# Antibody Fv designs against an archaeal adenosylmethionine decarboxylase

Target sequence: MNGQHFILDAVCGTEERAKLDDEKLMQKVLSELPDVIKMNKLAAPFIVRGAEHNPGLTGVAIIETSNIVLHTFTETGKFSLDIFSVRQIDEEKVLEYMREKFNFKILRRNMFERL

Starting Fv, numbered sequentially along each chain: VH: EVQLQESGPSLVKPSQTLSLTCSVTGDFITLDLESWIRKFPGNKLEYMGYILDEETINYHPSLKSRISITRDTSKNQYYLQLNSVTTEDTATYYCARDFLEYWGQGTSVTVSS VL: DIVLTQSPATLSVTPGDSVSLSCRASQSVFKELHWYQQKSHESPRLLIKYTSKLLSGIPSRFSGSGSGTDFTLSINSVETEDFGMYFCQQDDSESSTFGGGTKLEIK

Folding the sequences together gives this model.
């Protein structure tokens, strides 16, 4: 079994920045991404709003032997996506999905072998 | 309508510092990513770097030791500073925003003694 | 550095011809490849984002295709306003780069 960890750091365009603070959108993303990577959810996504001095959202999808974390930074327009899976991650499909939800510039992306 | 306008000297001597201003009208710059691009004689384009805010700035590796990109939100302006110029820095300089969707007119800079 | 190689360097055509411009990357850039047009005495104009997404206001005779390392800009039935320079750009990392350009000129 060859697991992977996908990391995506990005900055959103001007018109998209309100989306980074949208709890309903984060709920949708974290509910749909498990299907994109072909993994079963174990619970509804858990989303927490950041403190006033660090505004943004953090959401976690808890999936079978895996997880997805999305963190948004509303003041700088950035987000960080982490996907750990015990299976291979289809990076192109993840990026295509994220492009459907956000307009962004990739700052960094990495794929690491795990397990 | 958002407009970008580059301004600065058209002639700079070698070893001096090139300083350019990008003035933005029609929108505030606080939530935008701004880039600097230059076009050399012979039509070669180079992405010089970008600024999102004071904590998020990126430079082309070949320029990193001599470039500075800054902004002044109260003046709605971005600035490019390029130190120790040579004749190889002769180019048309552009500012651009929204992931290069909107461009200024460009300003021609010649580096010559 | 990711090098983008555009070919041909110059393409001479008659209005009405259909053409394809090539951009090849030295390593995979997935679909993070954009196309620009620059006419004489004008600033560059973004035509296509992310390989194939046509910008609003760009004529439908323009299209893009490819992935990974090989990308194509197609112009179906070239019009006189289409002559000029065409550049590709990869944006798959913070260190973005442009291709050397293709000049589209009237035969």
């Amino acid at each position: 079994m060859n697991g992977q960890h996908f990391i995506l750091d990005a900055v959103c365009g001007t018109e998209e920045r309100a989306k980074l603070d949208d709890e309903k959108l984060m709920q949708k993303v974290l509910s749909e991404l498990p299907d994109v990577i072909k993994m079963n959810k174990l619970a509804a996504p858990f989303i927490v709003r950041g403190a006033e001095h660090n505004p943004g959202l953090t959401g976690v999808a808890i999936i079978e032997t895996s997880n997805i974390v999305l963190h948004t930074f509303t003041e700088t327009g950035k987000f960080s996506l982490d996907i750990f899976s015990v299976r291979q991650i289809d990076e192109e499909k993840v990026l295509e999905y994220m492009r459907e939800k956000f307009n962004f510039k990739i700052l960094r992306r990495n794929m690491f072998e795990r397990l | 309508e958002v407009q970008l306008q580059e301004s600065g000297p058209s002639l700079v001597k070698p070893s001096q510092t090139l300083s350019l201003t990008c003035s933005v009208t029609g929108d505030f710059i606080t939530l935008d990513l701004e880039s600097w691009i230059r076009k050399f004689p012979g039509n070669k384009l180079e992405y010089m770097g970008y600024i999102l805010d004071e904590e998020t700035i990126n430079y082309h590796p070949s320029l990193k030791s001599r470039i500075s990109i800054t902004r002044d939100t109260s003046k709605n302006q971005y600035y490019l500073q390029l130190n120790s110029v040579t004749t190889e820095d002769t180019a048309t300089y552009y500012c651009a925003r929204d992931f290069l969707e909107y461009w200024g007119q460009g300003t021609s800079v010649t580096v010559s003694s | 550095d990711i090098v983008l190689t555009q070919s041909p360097a110059t393409l001479s055509v008659t209005p009405g011809d259909s053409v394809s411009l090539s951009c090849r990357a030295s390593q995979s850039v997935f679909k993070e490849l954009h196309w620009y047009q620059q006419k004489s005495h004008e600033s560059p104009r973004l035509l296509i984002k992310y390989t194939s997404k046509l910008l609003s206001g760009i004529p439908s005779r323009f299209s893009g295709s490819g992935s990974g390392t090989d990308f194509t800009l197609s112009i179906n039935s070239v019009e006189t306003e289409d002559f000029g320079m065409y550049f590709c750009q990869q944006d798959d990392s913070e260190s973005s780069t442009f291709g050397g350009g293709t000049k589209l000129e009237i035969k």

Every structure here is a computed model, and every binding outcome is a prediction from such models rather than a measurement.

## The CDR loops around target Thr14 and Lys105

The first design makes the edit light-chain Ser93→Asp in CDR-L3, where serine grazes target Lys105. Predicted binding is essentially unchanged, and the edit is dropped. Aspartate only skims target Lys105, Ile106 and Leu107, apparently finding no partner for its charge.

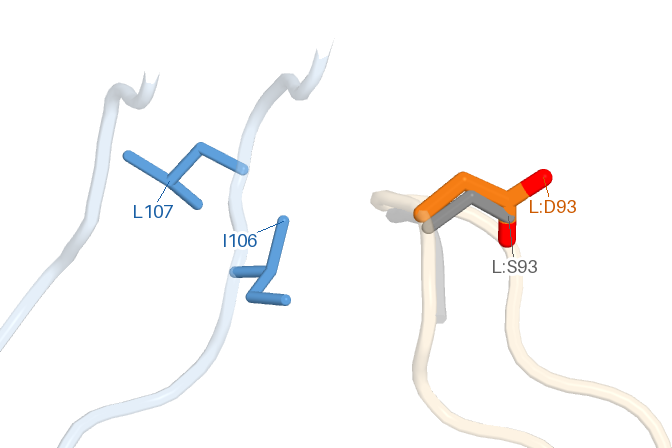
Light-chain Ser93→Asp near target Ile106 and Leu107, with the old side chain gray, the new one orange and target residues blue. Only one of the repeated predictions is pictured each time, with dashes for its possible hydrogen bonds; only those that persist from model to model count as bonds in the text.

Heavy-chain Asp32→Val replaces a CDR-H1 residue that hydrogen-bonds to target Thr14. The design is predicted to bind better and becomes the best so far. Valine only brushes target Thr14 and Arg17, but heavy-chain Asp98 now bonds to the threonine's side chain and backbone, and heavy-chain Leu31 meets target Thr76. Removing one aspartate may let the other engage Thr14 more effectively.

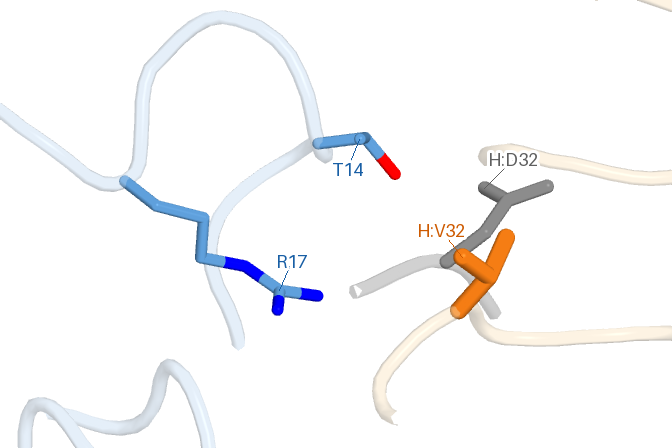
Heavy-chain Asp32→Val beside target Thr14 and Arg17.

In CDR-H3, heavy-chain Phe99→Trp enlarges a ring lying against target Val11 to Gly13 and Asn103 to Lys105. The prediction is for worse binding, so phenylalanine stays. Tryptophan loses target Val11 and Asn103, and heavy-chain Asp98 loses a bond to target Thr14, suggesting that the larger ring fits poorly.

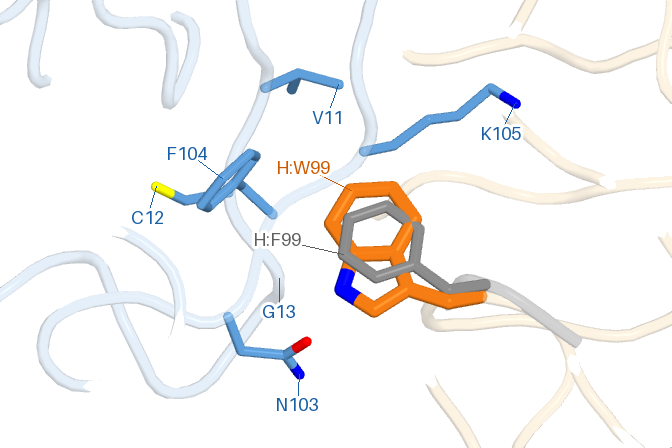
Heavy-chain Phe99→Trp among target Val11 to Gly13 and Asn103 to Lys105.

Heavy-chain Tyr50 in CDR-H2 rests on target Lys105 and Leu107. With Tyr50→Asp, the design is predicted to bind worse and is discarded. Aspartate forms a salt bridge with Lys105, but the Leu107 contact disappears, as does the bridge from light-chain Asp91 to that lysine. The edit seems to trade away packing merely to exchange one ion pair for another.

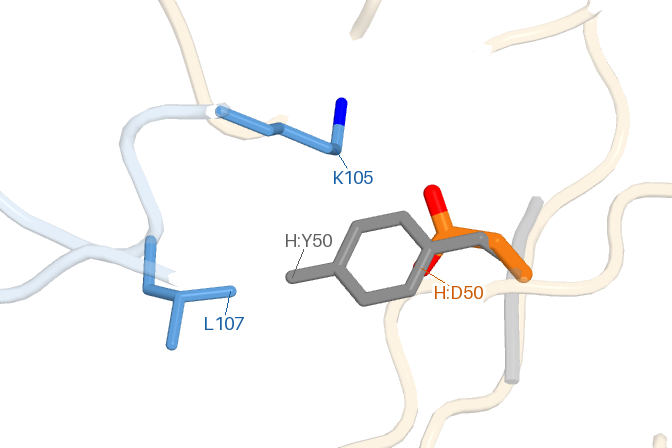
Heavy-chain Tyr50→Asp beside target Lys105 and Leu107.

Light-chain Lys49→Asp/Asp91→Glu alters a framework residue grazing target Asn103 and the CDR-L3 partner of target Lys105. Predicted binding stays about level, and neither edit is kept. Glutamate preserves the salt bridge, perhaps explaining the tolerance, while the new aspartate makes no lasting contact. Light-chain Tyr50 loses its bond to target Asn103, and light-chain Asp92 its bridge to target Arg109.

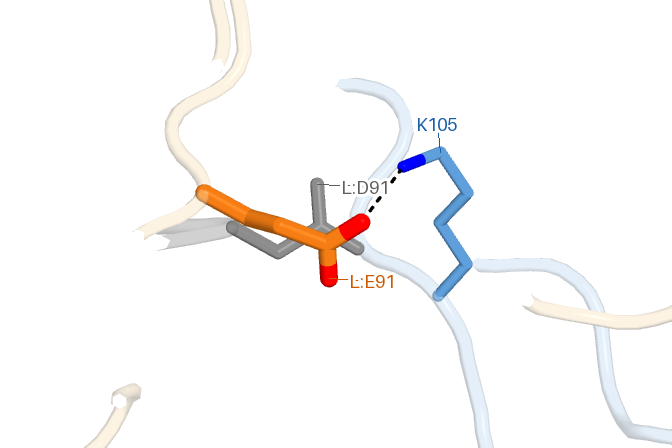
Light-chain Asp91→Glu beside target Lys105.

Heavy-chain Thr56→Gly removes a CDR-H2 side chain that hydrogen-bonds to target Lys78 and leans on both Lys78 and Leu107. This design is predicted to bind worse and is set aside. Glycine holds neither residue, and heavy-chain Asp98 loses a bond to target Thr14. New CDR-L3 contacts apparently cannot replace threonine's hydroxyl and methyl groups.

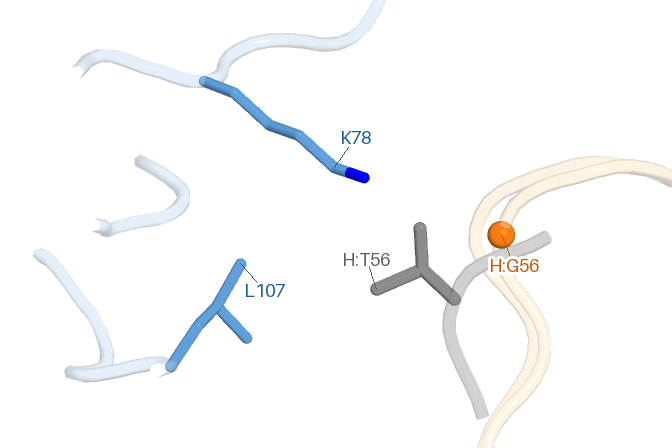
Heavy-chain Thr56→Gly near target Lys78 and Leu107.

Heavy-chain Asp98→Arg reverses the charge of the CDR-H3 residue bonded to target Thr14. Far worse binding is predicted, and aspartate is retained. The complex cannot be modeled reliably, so specific contacts are unknown, but a long cation is unlikely to replace a compact hydrogen-bond acceptor.

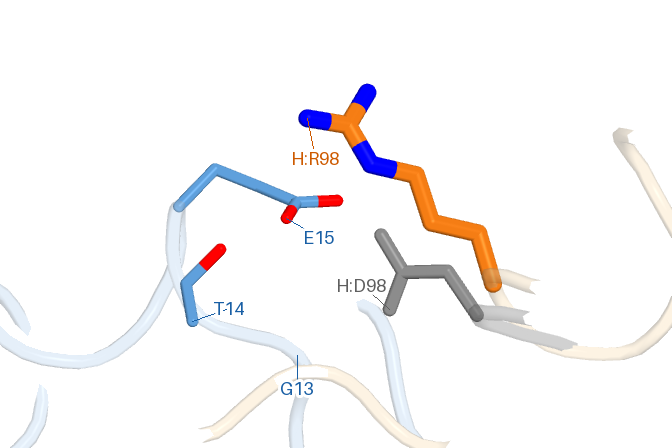
Heavy-chain Asp98→Arg near target Gly13, Thr14 and Glu15.

Further along CDR-H3, heavy-chain Glu101→Gln/Tyr102→Phe changes residues that lightly touch target Asn103 and Glu15, respectively. The pair makes little predicted difference and is not adopted. Neither replacement keeps a stable contact, suggesting that the original ones contribute little here.

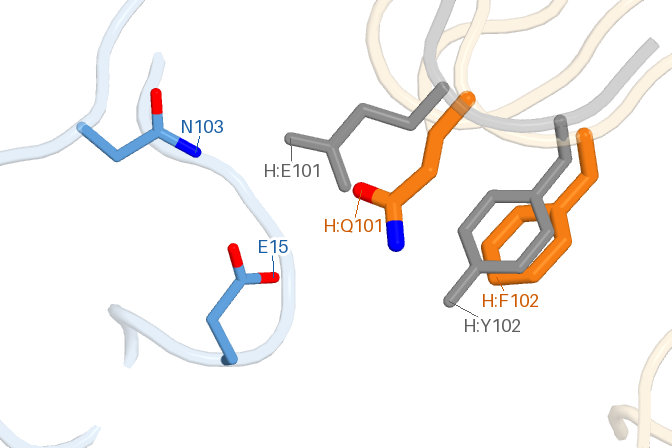
Heavy-chain Glu101→Gln/Tyr102→Phe near target Glu15 and Asn103.

## The charged residues and neighboring side chains

Light-chain Asp91→Ser removes the carboxylate paired with target Lys105. The design is predicted to bind worse, so the edit goes no further. Serine has no persistent contact, and hydrogen bonds to target Asn103 and the Thr14 backbone lapse elsewhere. Given the earlier tolerance of glutamate, negative charge probably matters more here than exact length.

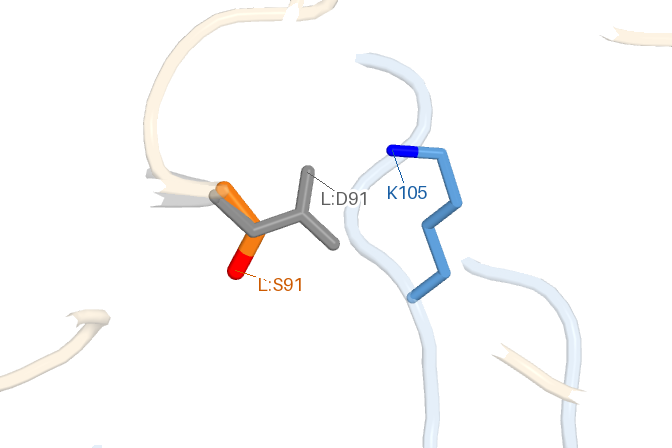
Light-chain Asp91→Ser beside target Lys105.

Heavy-chain Tyr50→Arg again replaces the ring covering target Lys105 and Leu107. This time the design is predicted to bind far worse, and tyrosine remains. No dependable binding arrangement emerges. Arginine may be repelled by the lysine, and the results with both charges suggest a preference for an uncharged packing surface.

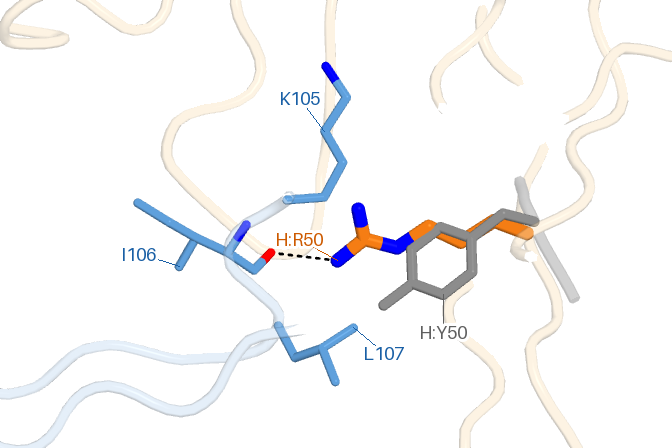
Heavy-chain Tyr50→Arg near target Lys105, Ile106 and Leu107.

In CDR-L1, light-chain Lys31 forms a salt bridge with target Glu96. The edit Lys31→Asn is predicted to bind worse and is not carried forward. Asparagine merely skims target Glu96 and Arg99, so the lost charge pairing is the likely cost.

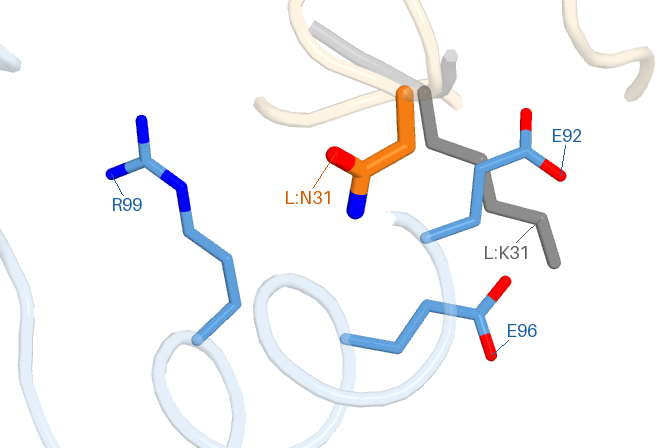
Light-chain Lys31→Asn near target Glu92, Glu96 and Arg99.

Light-chain Lys31→Asp/Asp91→Glu changes the partners of target Glu96 and Lys105 together. Worse binding is predicted, and both edits are dropped. Glutamate keeps its bridge and aspartate pairs with target Arg99, but light-chain Phe30 loses target Leu95 and light-chain Tyr50 loses its bond to target Asn103. The charge reversal is the likelier cause, since glutamate was tolerated before, though this design cannot separate them.

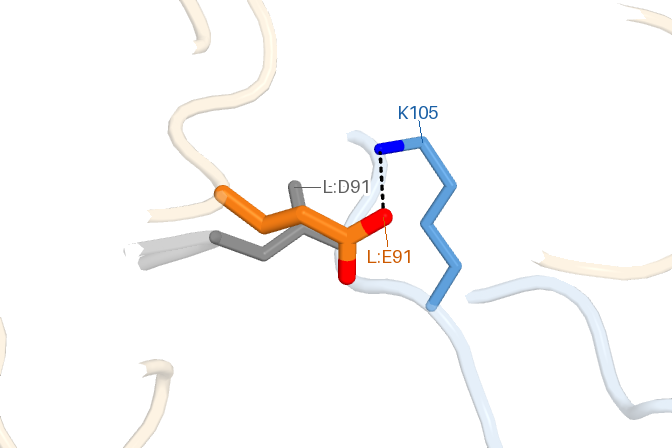
Light-chain Asp91→Glu with target Lys105.

## The target strands beneath CDR-H3 and adjacent loops

Heavy-chain Phe99→Gly/light-chain Glu94→Tyr removes the ring spanning target Val11 to Gly13 and Asn103 to Lys105, and changes a CDR-L3 residue with no stable contact. The design is predicted to bind far worse and is abandoned. Its placement on the target is uncertain. Glycine plausibly leaves a cavity, but the tyrosine could also contribute.

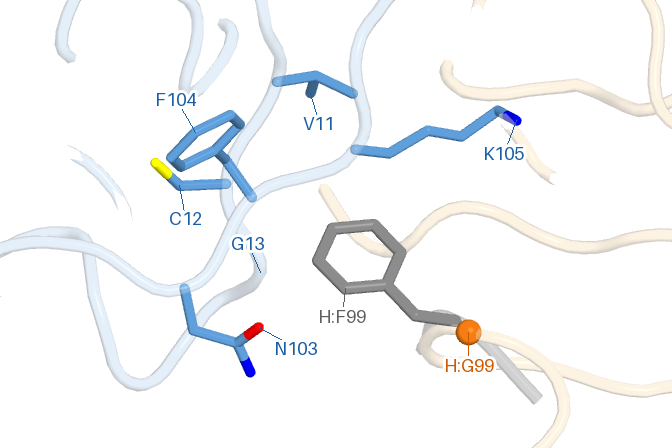
Heavy-chain Phe99→Gly among target Val11 to Gly13 and Asn103 to Lys105.

Heavy-chain Leu33→Tyr enlarges a CDR-H1 residue lying against target Lys105. Leucine is retained, because the design is predicted to bind worse. Tyrosine still touches the lysine, but heavy-chain Phe99 loses target Val11, which may indicate crowding.

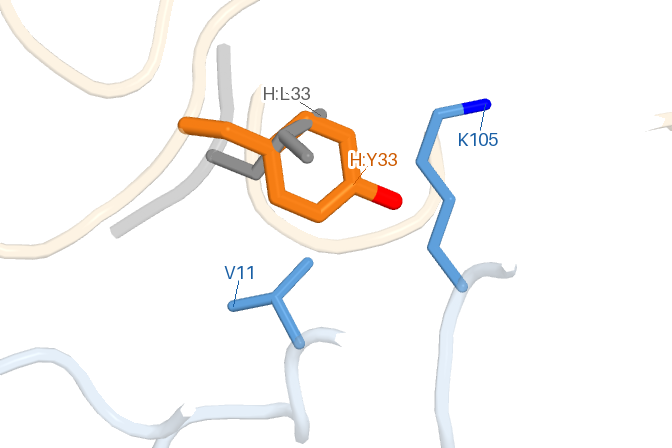
Heavy-chain Leu33→Tyr near target Val11 and Lys105.

Heavy-chain Phe99→Leu puts a branched aliphatic side chain in place of the ring over target Val11 to Gly13 and Asn103 to Lys105. The design is predicted to bind far better and is now the best so far. Leucine itself contacts only target Gly13 and Lys105. Heavy-chain Asp98, heavy-chain Leu52 and light-chain Tyr50 gain packing against target Thr14, Thr76 and Asn103, respectively, while other contacts lapse, including the bridge from light-chain Lys31 to target Glu96. These shifts do not fully explain the gain, but a smaller hydrophobe may let the loops settle better.

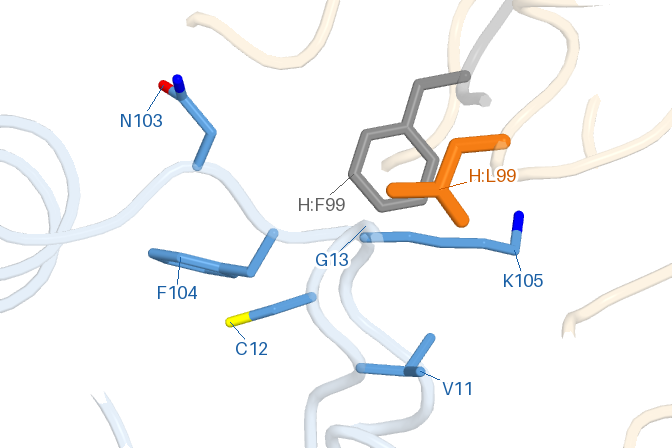
Heavy-chain Phe99→Leu among target Val11 to Gly13 and Asn103 to Lys105.

Heavy-chain Leu99→Asn substitutes a polar group of similar size for the leucine touching target Gly13 and Lys105. Far worse binding is predicted, and leucine stays. Asparagine keeps only Lys105, and neighbors lose packing against target Thr14, Thr76 and Asn103. The site appears to need nonpolar character as well as moderate size.

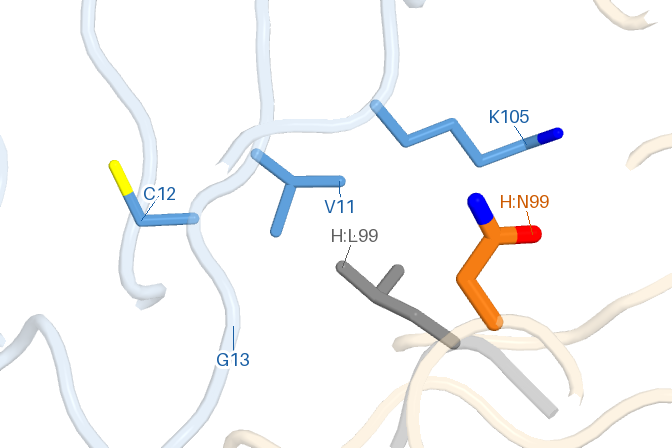
Heavy-chain Leu99→Asn near target Val11 to Gly13 and Lys105.

In CDR-H2, heavy-chain Leu52→Phe enlarges a residue nestled against target Thr76 and Lys78. The design is predicted to bind worse and is not kept. Phenylalanine also reaches target Val11, and heavy-chain Thr56 and Leu99 gain contacts, but other residues lose packing against target Thr14, Asn103 and Ile106. The ring may shift the Fv, although the contacts give no clear explanation.

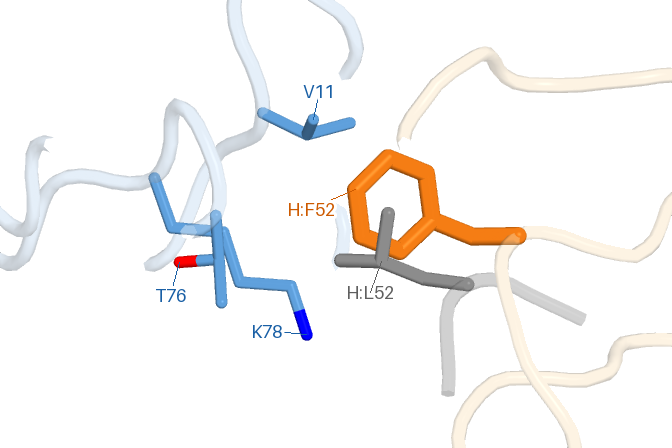
Heavy-chain Leu52→Phe beside target Val11, Thr76 and Lys78.

Light-chain Asp92→Leu/Glu94→Gln removes two CDR-L3 charges, the first paired with target Arg109 and the second lacking a steady partner. Predicted to bind better, this becomes the best design so far. Leucine lies along Arg109 and bonds to it through its own backbone, while glutamine hydrogen-bonds to the backbone of target Leu107. Heavy-chain Leu99 also gains target Asn103 and Phe104, though contacts with target Glu75, Thr76 and Ile106 recede. Close fit to the strand may outweigh the salt bridge, but neither edit can be credited alone.

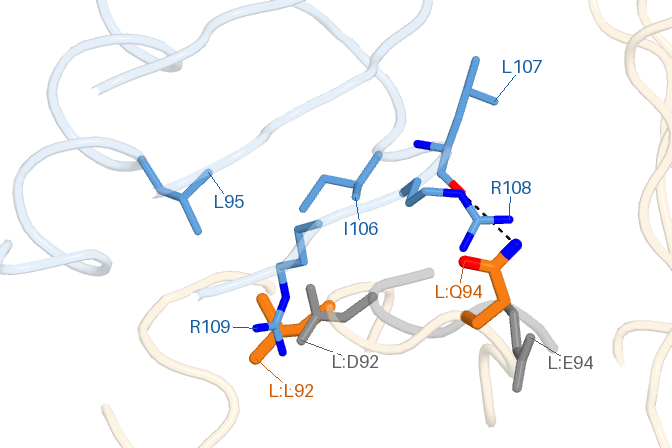
Light-chain Asp92→Leu/Glu94→Gln near target Leu95 and Ile106 to Arg109.

## The interface as a whole

The best design overall combines heavy-chain Asp32→Val/Phe99→Leu with light-chain Asp92→Leu/Glu94→Gln. It is predicted to bind far better than the starting Fv, with a confidently modeled interface.

Final sequence: VH: EVQLQESGPSLVKPSQTLSLTCSVTGDFITLVLESWIRKFPGNKLEYMGYILDEETINYHPSLKSRISITRDTSKNQYYLQLNSVTTEDTATYYCARDLLEYWGQGTSVTVSS VL: DIVLTQSPATLSVTPGDSVSLSCRASQSVFKELHWYQQKSHESPRLLIKYTSKLLSGIPSRFSGSGSGTDFTLSINSVETEDFGMYFCQQDLSQSSTFGGGTKLEIK

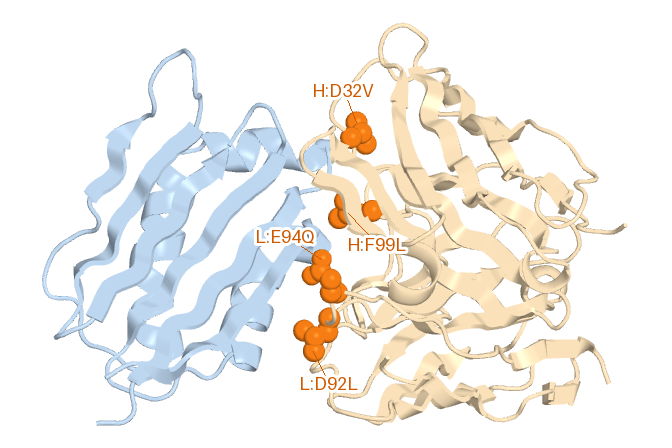
The final complex, with the target pale blue, the binder pale orange and side chains that differ from the start shown as orange spheres.

The predictions favor a medium-sized aliphatic residue at heavy-chain position 99, over target Gly13 and Asn103 to Lys105. Target Lys105 is best served by an acid at light-chain position 91, with heavy-chain Leu33 and Tyr50 alongside. At target Thr14, the favored arrangement is heavy-chain Asp98 supplying hydrogen bonds and a nonpolar valine at heavy-chain position 32. Target Lys78 suits heavy-chain Leu52 and the small hydroxyl-bearing Thr56, while the strand from target Leu107 to Arg109 favors the uncharged light-chain pair Leu92 and Gln94. Lysine is preferred at light-chain position 31, although its salt bridge does not persist into the final model.

The predictions argue against larger rings at heavy-chain positions 33, 52 and 99, asparagine at 99, glycine at 56 and probably 99, either charge at 50, and arginine at 98. Adding salt bridges or contacts does not by itself improve predicted binding, which appears to depend more on side chains that fit without displacing their neighbors.